# Mutational analysis of a minibinder against a gammaproteobacterial carrier domain-containing protein

The target was a carrier domain-containing protein from Gammaproteobacteria, possibly represented here by a single domain. Its binding site was a largely helical surface on which exposed aliphatic side chains lay among several acidic residues and an arginine.

Target sequence: MWCNHVIIKINHREEFMDTLIELLTNTFGIDESEINRYKTLEDMGLDSICIVELQVEIERKFSKKDGSLTLINTDTLDNILMKLDDI

Starting sequence of the 93-residue minibinder: LREQVAKIPSMNQEELLQLLYLLAAEVYRMIDEGASIAEAEDMYSIIEDAVRKVEKKRKKANKDDKKFDKRLIKVLKKLLRALEEAIEEIESQ

Predicted structure:
Amino acid sequence: MWCNHVIIKINHREEFMDTLIELLTNTFGIDESEINRYKTLEDMGLDSICIVELQVEIERKFSKKDGSLTLINTDTLDNILMKLDDI
Amino acid sequence: LREQVAKIPSMNQEELLQLLYLLAAEVYRMIDEGASIAEAEDMYSIIEDAVRKVEKKRKKANKDDKKFDKRLIKVLKKLLRALEEAIEEIESQ
């Protein structure tokens, strides 16, 4: 149980990060070289409409309830991952 | 959703963002969970109406709202394409 729980957490984090990067590059056209954990969504060039699109895509990809995730323009990738862990 | 689309001419940007969320979430829920062709075509007509209303709103909008409305129309049209692809997939079965 203990080791299994830790392994599951590590896999989810890497899967979540890979999925987020893939969404940003494929759906929103952001160059992978411009993506790092210190940039906010606004810094990466996402406007309010893009952030709504991203929120919907993340809820879909991670099988989260509609409206459970709230993204703001100052969120970083780490902030998004923390929000996903909380819901 | 038809009632909310009807109110587009009086909506501000926050209200339009909320409506976009509802439309997008419902479209992708239908795609992921499956919908009848009738349900998908009904949603298509709702979003077509939304596009027409935002286009009409955009003609009278100030500079900042015109840019927002143009972006919104682009995303609504992406939803229409997603529905078209879903309908074609169902029909090809």

None of the binders was made or assayed, and all structures and binding effects were computed.

In the starting model, Leu17, Leu20 and Tyr21 of binder helix 2 together covered target Ile49, Val52 and Val56, while binder Tyr28 and Asp32 met target Arg60. From helix 4, Phe68 and Val75 rested on target Ile49, and Arg71 and Lys78 formed salt bridges with target Asp47 and Glu53, respectively. Each step introduced mutations into the running best, initially this starting binder.

## Step 1: p.Gln18Asn/p.Lys57Met

The p.Gln18Asn/p.Lys57Met variant was predicted to associate with the target about as readily as the running best. Neither binder position 18, in helix 2, nor 57, in helix 3, made persistent contact with the target before or after mutation, which probably explained the tolerance. The mutations were not retained.

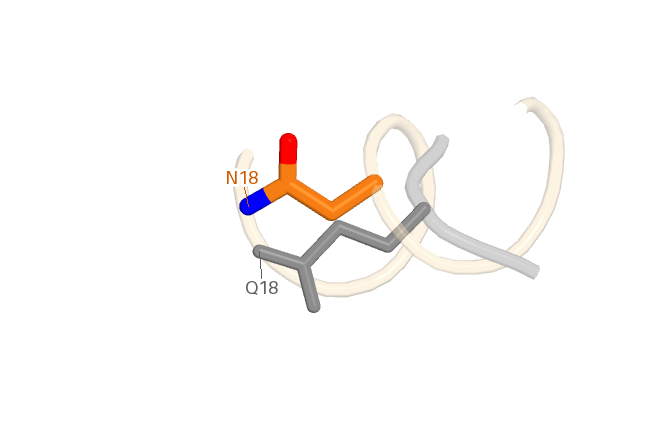
The p.Gln18Asn site, with the old side chain in gray and the new in orange; target residues, blue in other close-ups, were too distant to be drawn. Here and below, any dashes link polar atoms that lie close in one sampled model; the text counts only contacts that most of the models share.

## Step 2: p.Arg71Phe/p.Leu72Met

The computed affinity of the p.Arg71Phe/p.Leu72Met variant decreased sharply. In binder helix 4, Arg71 had paired with target Asp47 and Leu72 had grazed target Ile49, but the variant could not be placed reliably on the target. Phenylalanine cannot form a salt bridge, which offered a plausible cause, although the effects of the two mutations were not separated. Both were discarded.

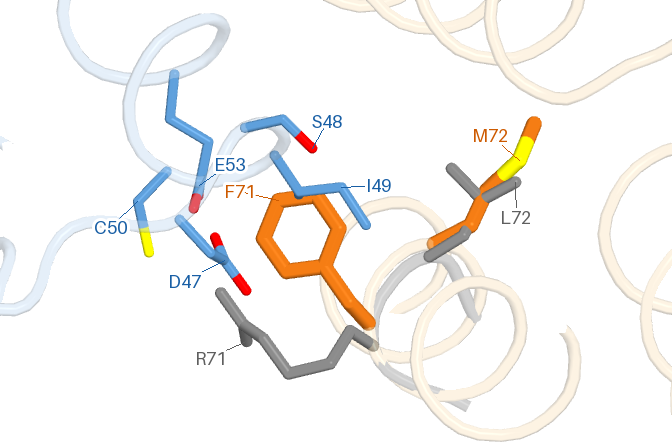
The p.Arg71Phe/p.Leu72Met variant superposed on the earlier pose, near target Asp47, Ile49 and Glu53.

## Step 3: p.Ala25Met/p.Asp32Glu

Introducing p.Ala25Met/p.Asp32Glu was expected to lower affinity for the target. In binder helix 2, Ala25 had lightly touched target Val56 and Asp66, whereas methionine lay against Asp66. Binder Glu32 preserved the salt bridge to target Arg60 and added packing there, and binder Tyr28 gained contact with target Val56. The added contacts did not explain the decline, although a nonpolar side chain may have hindered hydration of the Asp66 carboxylate. The running best was unchanged.

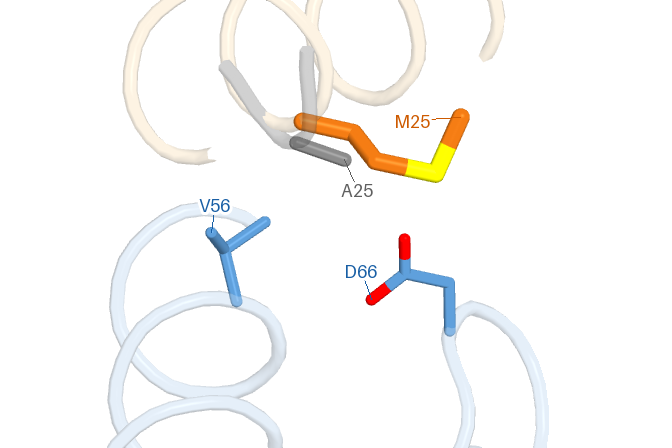
The p.Ala25Met mutation beside target Val56 and Asp66.

## Step 4: p.Leu17Tyr

A binder carrying p.Leu17Tyr was predicted to underperform the running best by a wide margin. Leu17, in binder helix 2, had nestled against target Ser48, Ile49 and Val52, and with tyrosine no dependable binding mode emerged. This compact, mostly aliphatic patch probably could not accommodate a longer, rigid ring bearing a hydroxyl group. Leucine was kept.

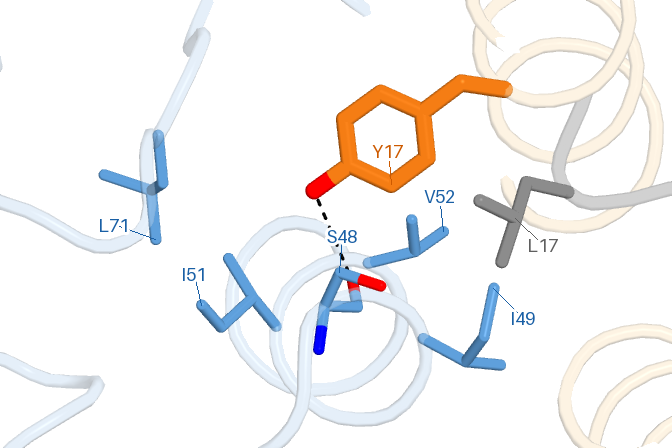
The p.Leu17Tyr mutation among target residues including Ser48, Ile49 and Val52.

## Step 5: p.Val27Ala/p.Tyr28Leu

With p.Val27Ala/p.Tyr28Leu, the modelled affinity fell. Position 27 of binder helix 2 had no lasting target contact in either form. Binder Tyr28 had rested on target Arg60, but the pose shifted and Leu28 met target Gln55 and Glu59 instead.

Binder Leu17 lost its packing against target Val52, as did binder Tyr21 against target Gln55 and Val56. Binder Asp32 gained contact with target Gly67 and a hydrogen bond to the backbone of target Ser68, but approached the like charge of target Glu59. Lost hydrophobic packing and new repulsion plausibly outweighed the gains, and the pair was set aside.

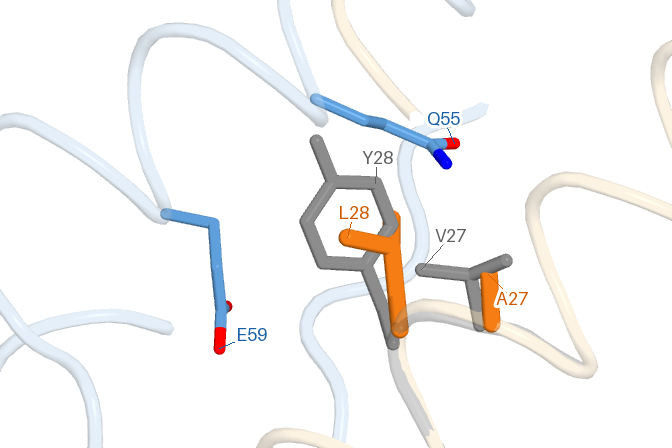
The p.Val27Ala/p.Tyr28Leu mutations with target Gln55 and Glu59, the earlier binder superposed on the new pose.

## Step 6: p.Val75Arg

With p.Val75Arg, the binder was expected to bind far less avidly. Val75, in binder helix 4, had sat against target Ile49 and Glu53, and the variant yielded no trustworthy complex. Arginine could in principle pair with the glutamate, but its length and charge probably suited this close-packed position poorly. The mutation was rejected.

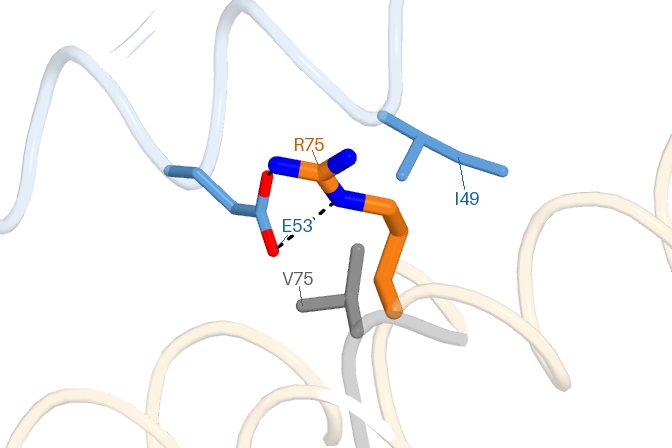
The p.Val75Arg mutation opposite target Ile49 and Glu53.

## Step 7: p.Arg52Glu

The p.Arg52Glu variant was modelled as associating about as readily as the running best. Neither side chain at this position in binder helix 3 engaged the target consistently, so even a charge reversal appeared to matter little. It was not carried forward.

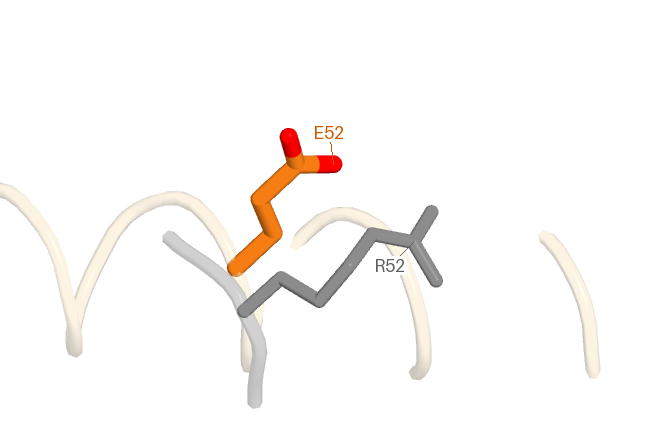
The p.Arg52Glu site, with no target residue near enough to be drawn.

## Step 8: p.Ala25Val/p.Asp32Pro

The predicted affinity of the p.Ala25Val/p.Asp32Pro variant decreased. Binder Val25 pressed against target Asp66, which alanine had only brushed, while binder Pro32 exchanged the salt bridge with target Arg60 for a glancing contact. Proline also lacks a backbone amide hydrogen and may have disturbed helix 2. As in step 3, both positions changed together, so neither could be held solely responsible. Both mutations were dropped.

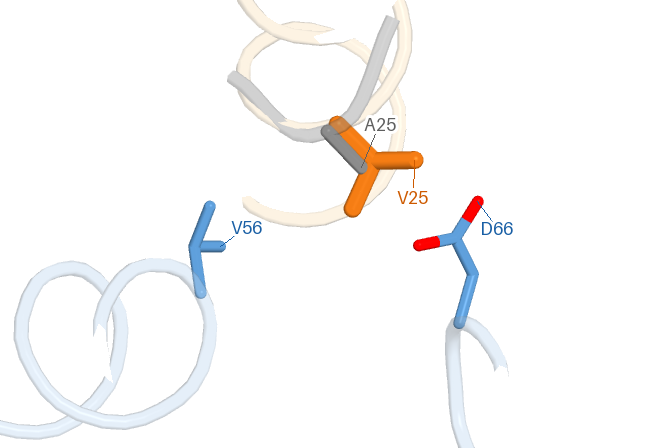
The p.Ala25Val mutation beside target Val56 and Asp66.

## Step 9: p.Ala24Ser

Introducing p.Ala24Ser was expected to raise affinity for the target. Ala24, in binder helix 2, had scarcely reached target Val56, whereas serine packed against it. No hydrogen bond to the target appeared, so the benefit probably came from the slightly larger side chain filling spare room. This variant became the running best.

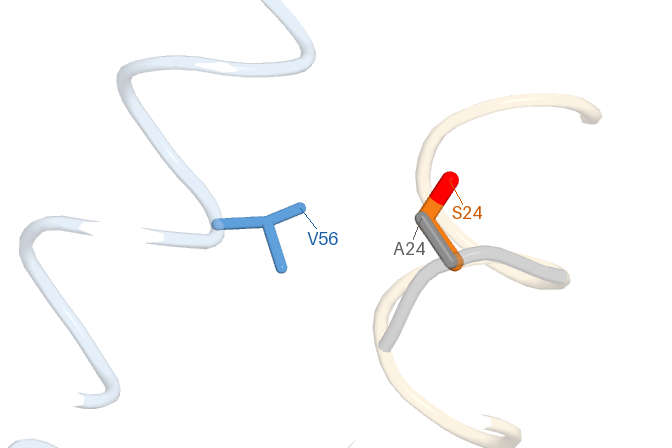
The p.Ala24Ser mutation next to target Val56.

## Step 10: p.Leu20Met/p.Leu72Ala

A binder that included p.Leu20Met/p.Leu72Ala was predicted to fall far short of the running best. Binder Leu20, in helix 2, had contacted target Val52, and binder Leu72, in helix 4, had skimmed target Ile49. No reliable pose was obtained for the variant. Flexible methionine may have fitted less well, or alanine may have left a cavity within the binder, but these possibilities could not be distinguished. Neither mutation was kept.

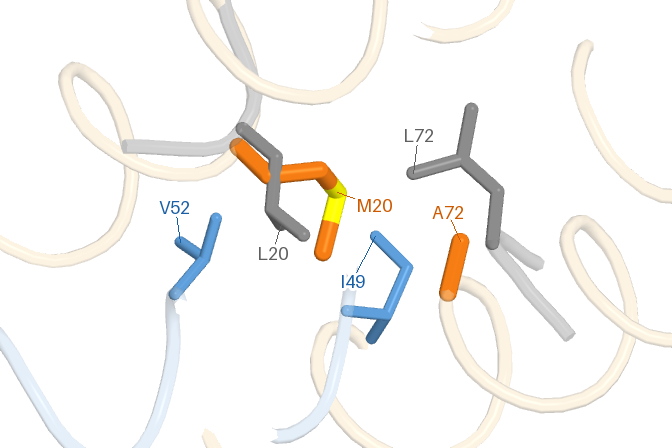
The p.Leu20Met/p.Leu72Ala mutations with target Ile49 and Val52.

## Step 11: p.Leu17Met/p.Arg71Tyr

With p.Leu17Met/p.Arg71Tyr, the computed affinity fell steeply. The pair replaced both the binder leucine that had covered target Ser48, Ile49 and Val52 and the binder arginine that had paired with target Asp47, leaving the binding mode uncertain. Steps 2 and 4 were consistent with sensitivity at either position, through lost charge or altered shape. The p.Ala24Ser design remained the running best.

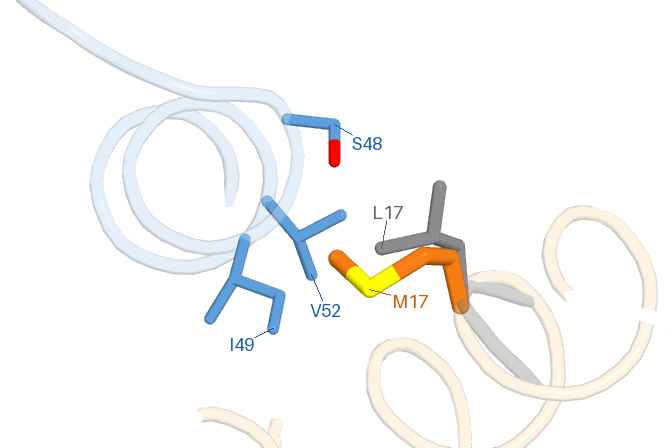
The p.Leu17Met mutation near target Ser48, Ile49 and Val52, with the variant overlaid on the earlier pose.

## Step 12: p.Ser24Tyr/p.Tyr28Leu

With p.Ser24Tyr/p.Tyr28Leu, the binder was predicted to bind more avidly. Whereas binder Ser24 had reached only target Val56, Tyr24 lay across target Glu53, Val56 and Glu57 and hydrogen-bonded to both glutamates. Its nonpolar ring and polar tip appeared well matched to this mixed surface.

One turn along helix 2, binder Leu28 contacted target Val56 and Glu57 as well as Arg60, the former partner of Tyr28. Target Arg60 also gained packing from binder Asp32 and a salt bridge from binder Glu33, although binder Tyr21 ceased to pack against target Gly67. Since p.Tyr28Leu had accompanied a decline in step 5, its effect probably depended on its neighbours. Both mutations entered the running best.

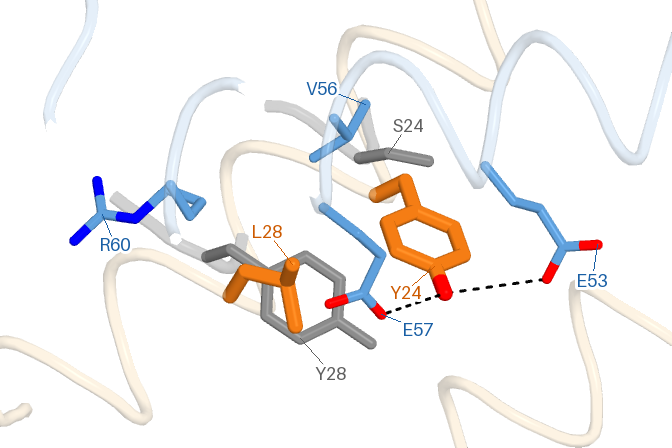
The p.Ser24Tyr/p.Tyr28Leu mutations facing target Glu53, Val56, Glu57 and Arg60.

## Step 13: p.Lys53Arg

The p.Lys53Arg variant was expected to associate about as readily as the running best. The exchange conserved a positive charge in binder helix 3, at a position where neither residue held a stable contact with the target. It was not adopted.

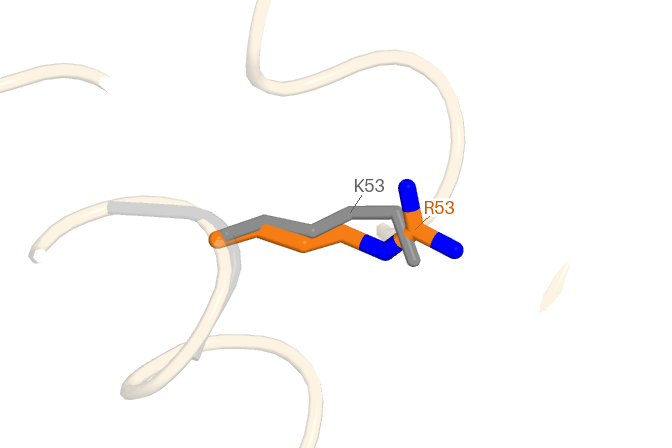
The p.Lys53Arg site, too far from the target for any of its residues to be shown.

## Step 14: p.Tyr24Ser/p.Ile47Val

The modelled affinity of the p.Tyr24Ser/p.Ile47Val variant decreased greatly. Binder Ser24 still met target Val56 but lacked the tyrosine's packing and hydrogen bonds with target Glu53 and Glu57, and binder Arg71 lost its packing against target Ile49. Binder position 47, in helix 3, made no sustained target contact in either form. Removal of the tyrosine was therefore the likelier cause, though an effect of valine on the binder's fold was not excluded. The running best stood.

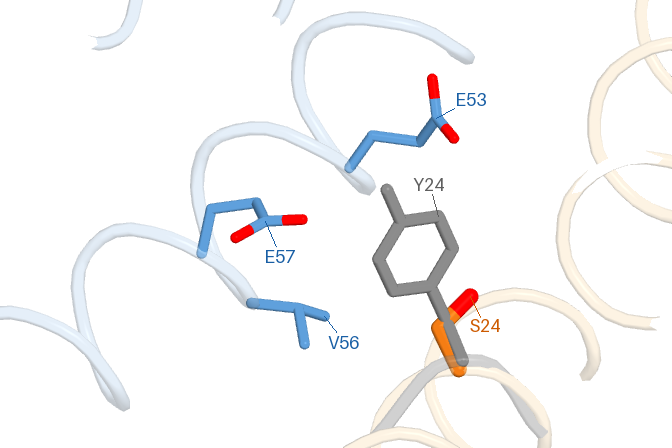
The p.Tyr24Ser mutation with target Glu53, Val56 and Glu57.

## Step 15: p.Met43Arg/p.Val75Ala

A binder carrying p.Met43Arg/p.Val75Ala was predicted to track the running best closely. Position 43, in binder helix 3, remained without regular target contact, while binder Ala75 only grazed target Ile49 and Glu53, against which valine had packed. New contacts of binder Leu20 with target Ile49 and of binder Arg71 with target Asp47 may have compensated. The mutations were not retained.

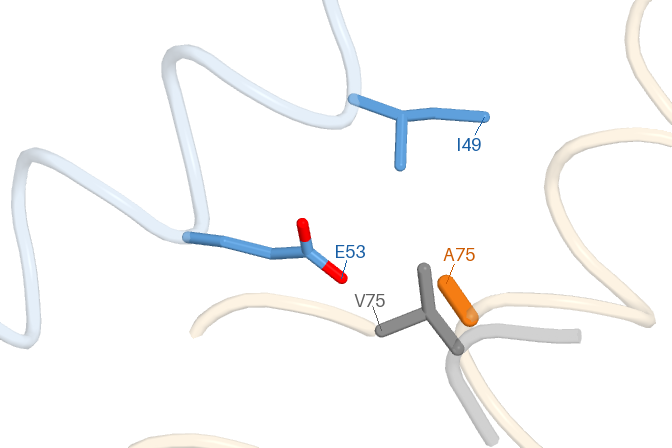
The p.Val75Ala mutation opposite target Ile49 and Glu53.

## Step 16: p.Lys78Trp

With p.Lys78Trp, the predicted affinity fell sharply. Lys78, in binder helix 4, had formed a salt bridge with target Glu53, and the variant could not be positioned with confidence. Losing the charge, placing a bulky ring beside an acidic surface, or both probably accounted for the result. Lysine was kept.

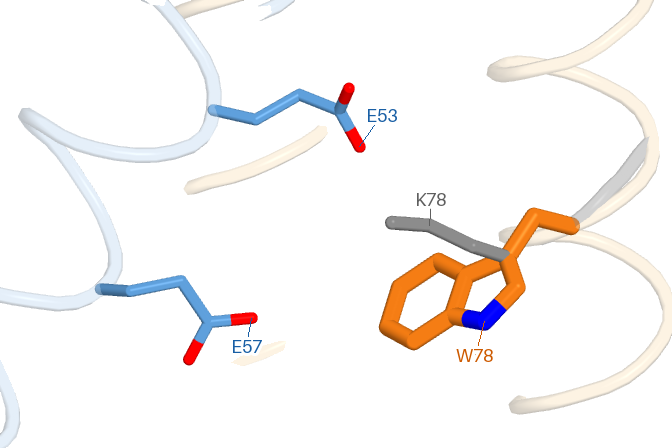
The p.Lys78Trp variant superposed on the earlier pose, near target Glu53 and Glu57.

## Step 17: p.Glu33Asp/p.Val75Ile

With p.Glu33Asp/p.Val75Ile, the binder was expected to bind less avidly. Binder Asp33, in helix 2, preserved the salt bridge to target Arg60, and binder Ile75, in helix 4, met target Ile49 and Glu53 as valine had. The contacts thus offered no explanation for the decline, and neither mutation was adopted.

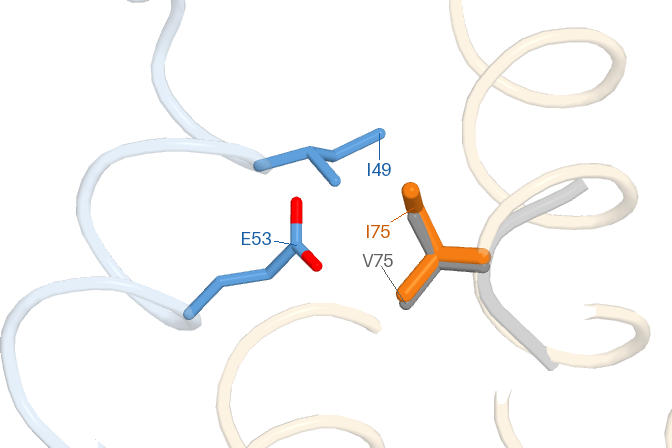
The p.Val75Ile mutation beside target Ile49 and Glu53.

## The final design and the preferences of the target

The best design overall was that of step 12. It differed from the starting binder by p.Ala24Tyr/p.Tyr28Leu and was predicted to bind far better, through a confidently modelled interface.

Final sequence: LREQVAKIPSMNQEELLQLLYLLYAEVLRMIDEGASIAEAEDMYSIIEDAVRKVEKKRKKANKDDKKFDKRLIKVLKKLLRALEEAIEEIESQ

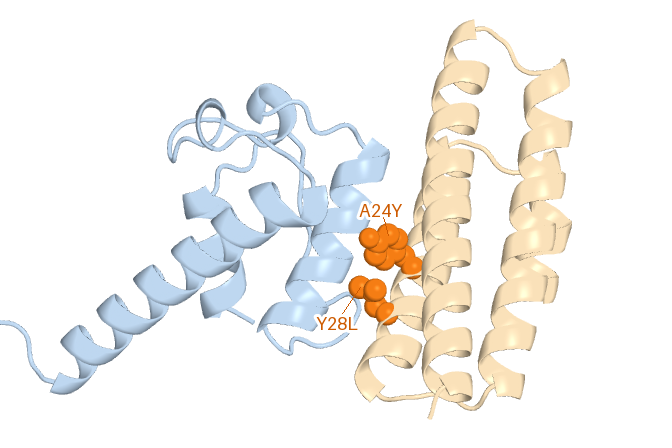
The final complex, with the target in pale blue, the binder in pale orange and the side chains introduced by p.Ala24Tyr/p.Tyr28Leu as orange spheres.

The predictions favored a binder whose helices 2 and 4 covered the hydrophobic ridge of target Ile49, Val52 and Val56. Binder Leu17, Leu20, Leu28, Phe68 and Val75 supplied nonpolar packing, while tyrosines at binder positions 21 and 24 combined packing with hydrogen bonds to the flanking glutamates. Leu28 was favored only alongside Tyr24. Complementary charges bordered this core, with binder Arg71 and Lys78 facing target Asp47 and Glu53, and binder Asp32 and Glu33 facing target Arg60. Binder Tyr21 and Phe68 were never varied, so their roles rested on modelled contacts alone.

The binder substitutions most clearly disfavored were tyrosine at 17, arginine at 75 and tryptophan at 78, suggesting a need for an aliphatic, a small nonpolar and a basic side chain, respectively. Paired mutations argued less directly against enlarging Ala25, placing proline at 32, exchanging Arg71 for an aromatic residue, or altering Leu20 and Leu72. Mutations confined to positions away from the interface brought no predicted benefit. The gains centred instead on binder position 24, where the predictions favored a side chain able to cover target Val56 and hydrogen-bond to the acidic residues beside it.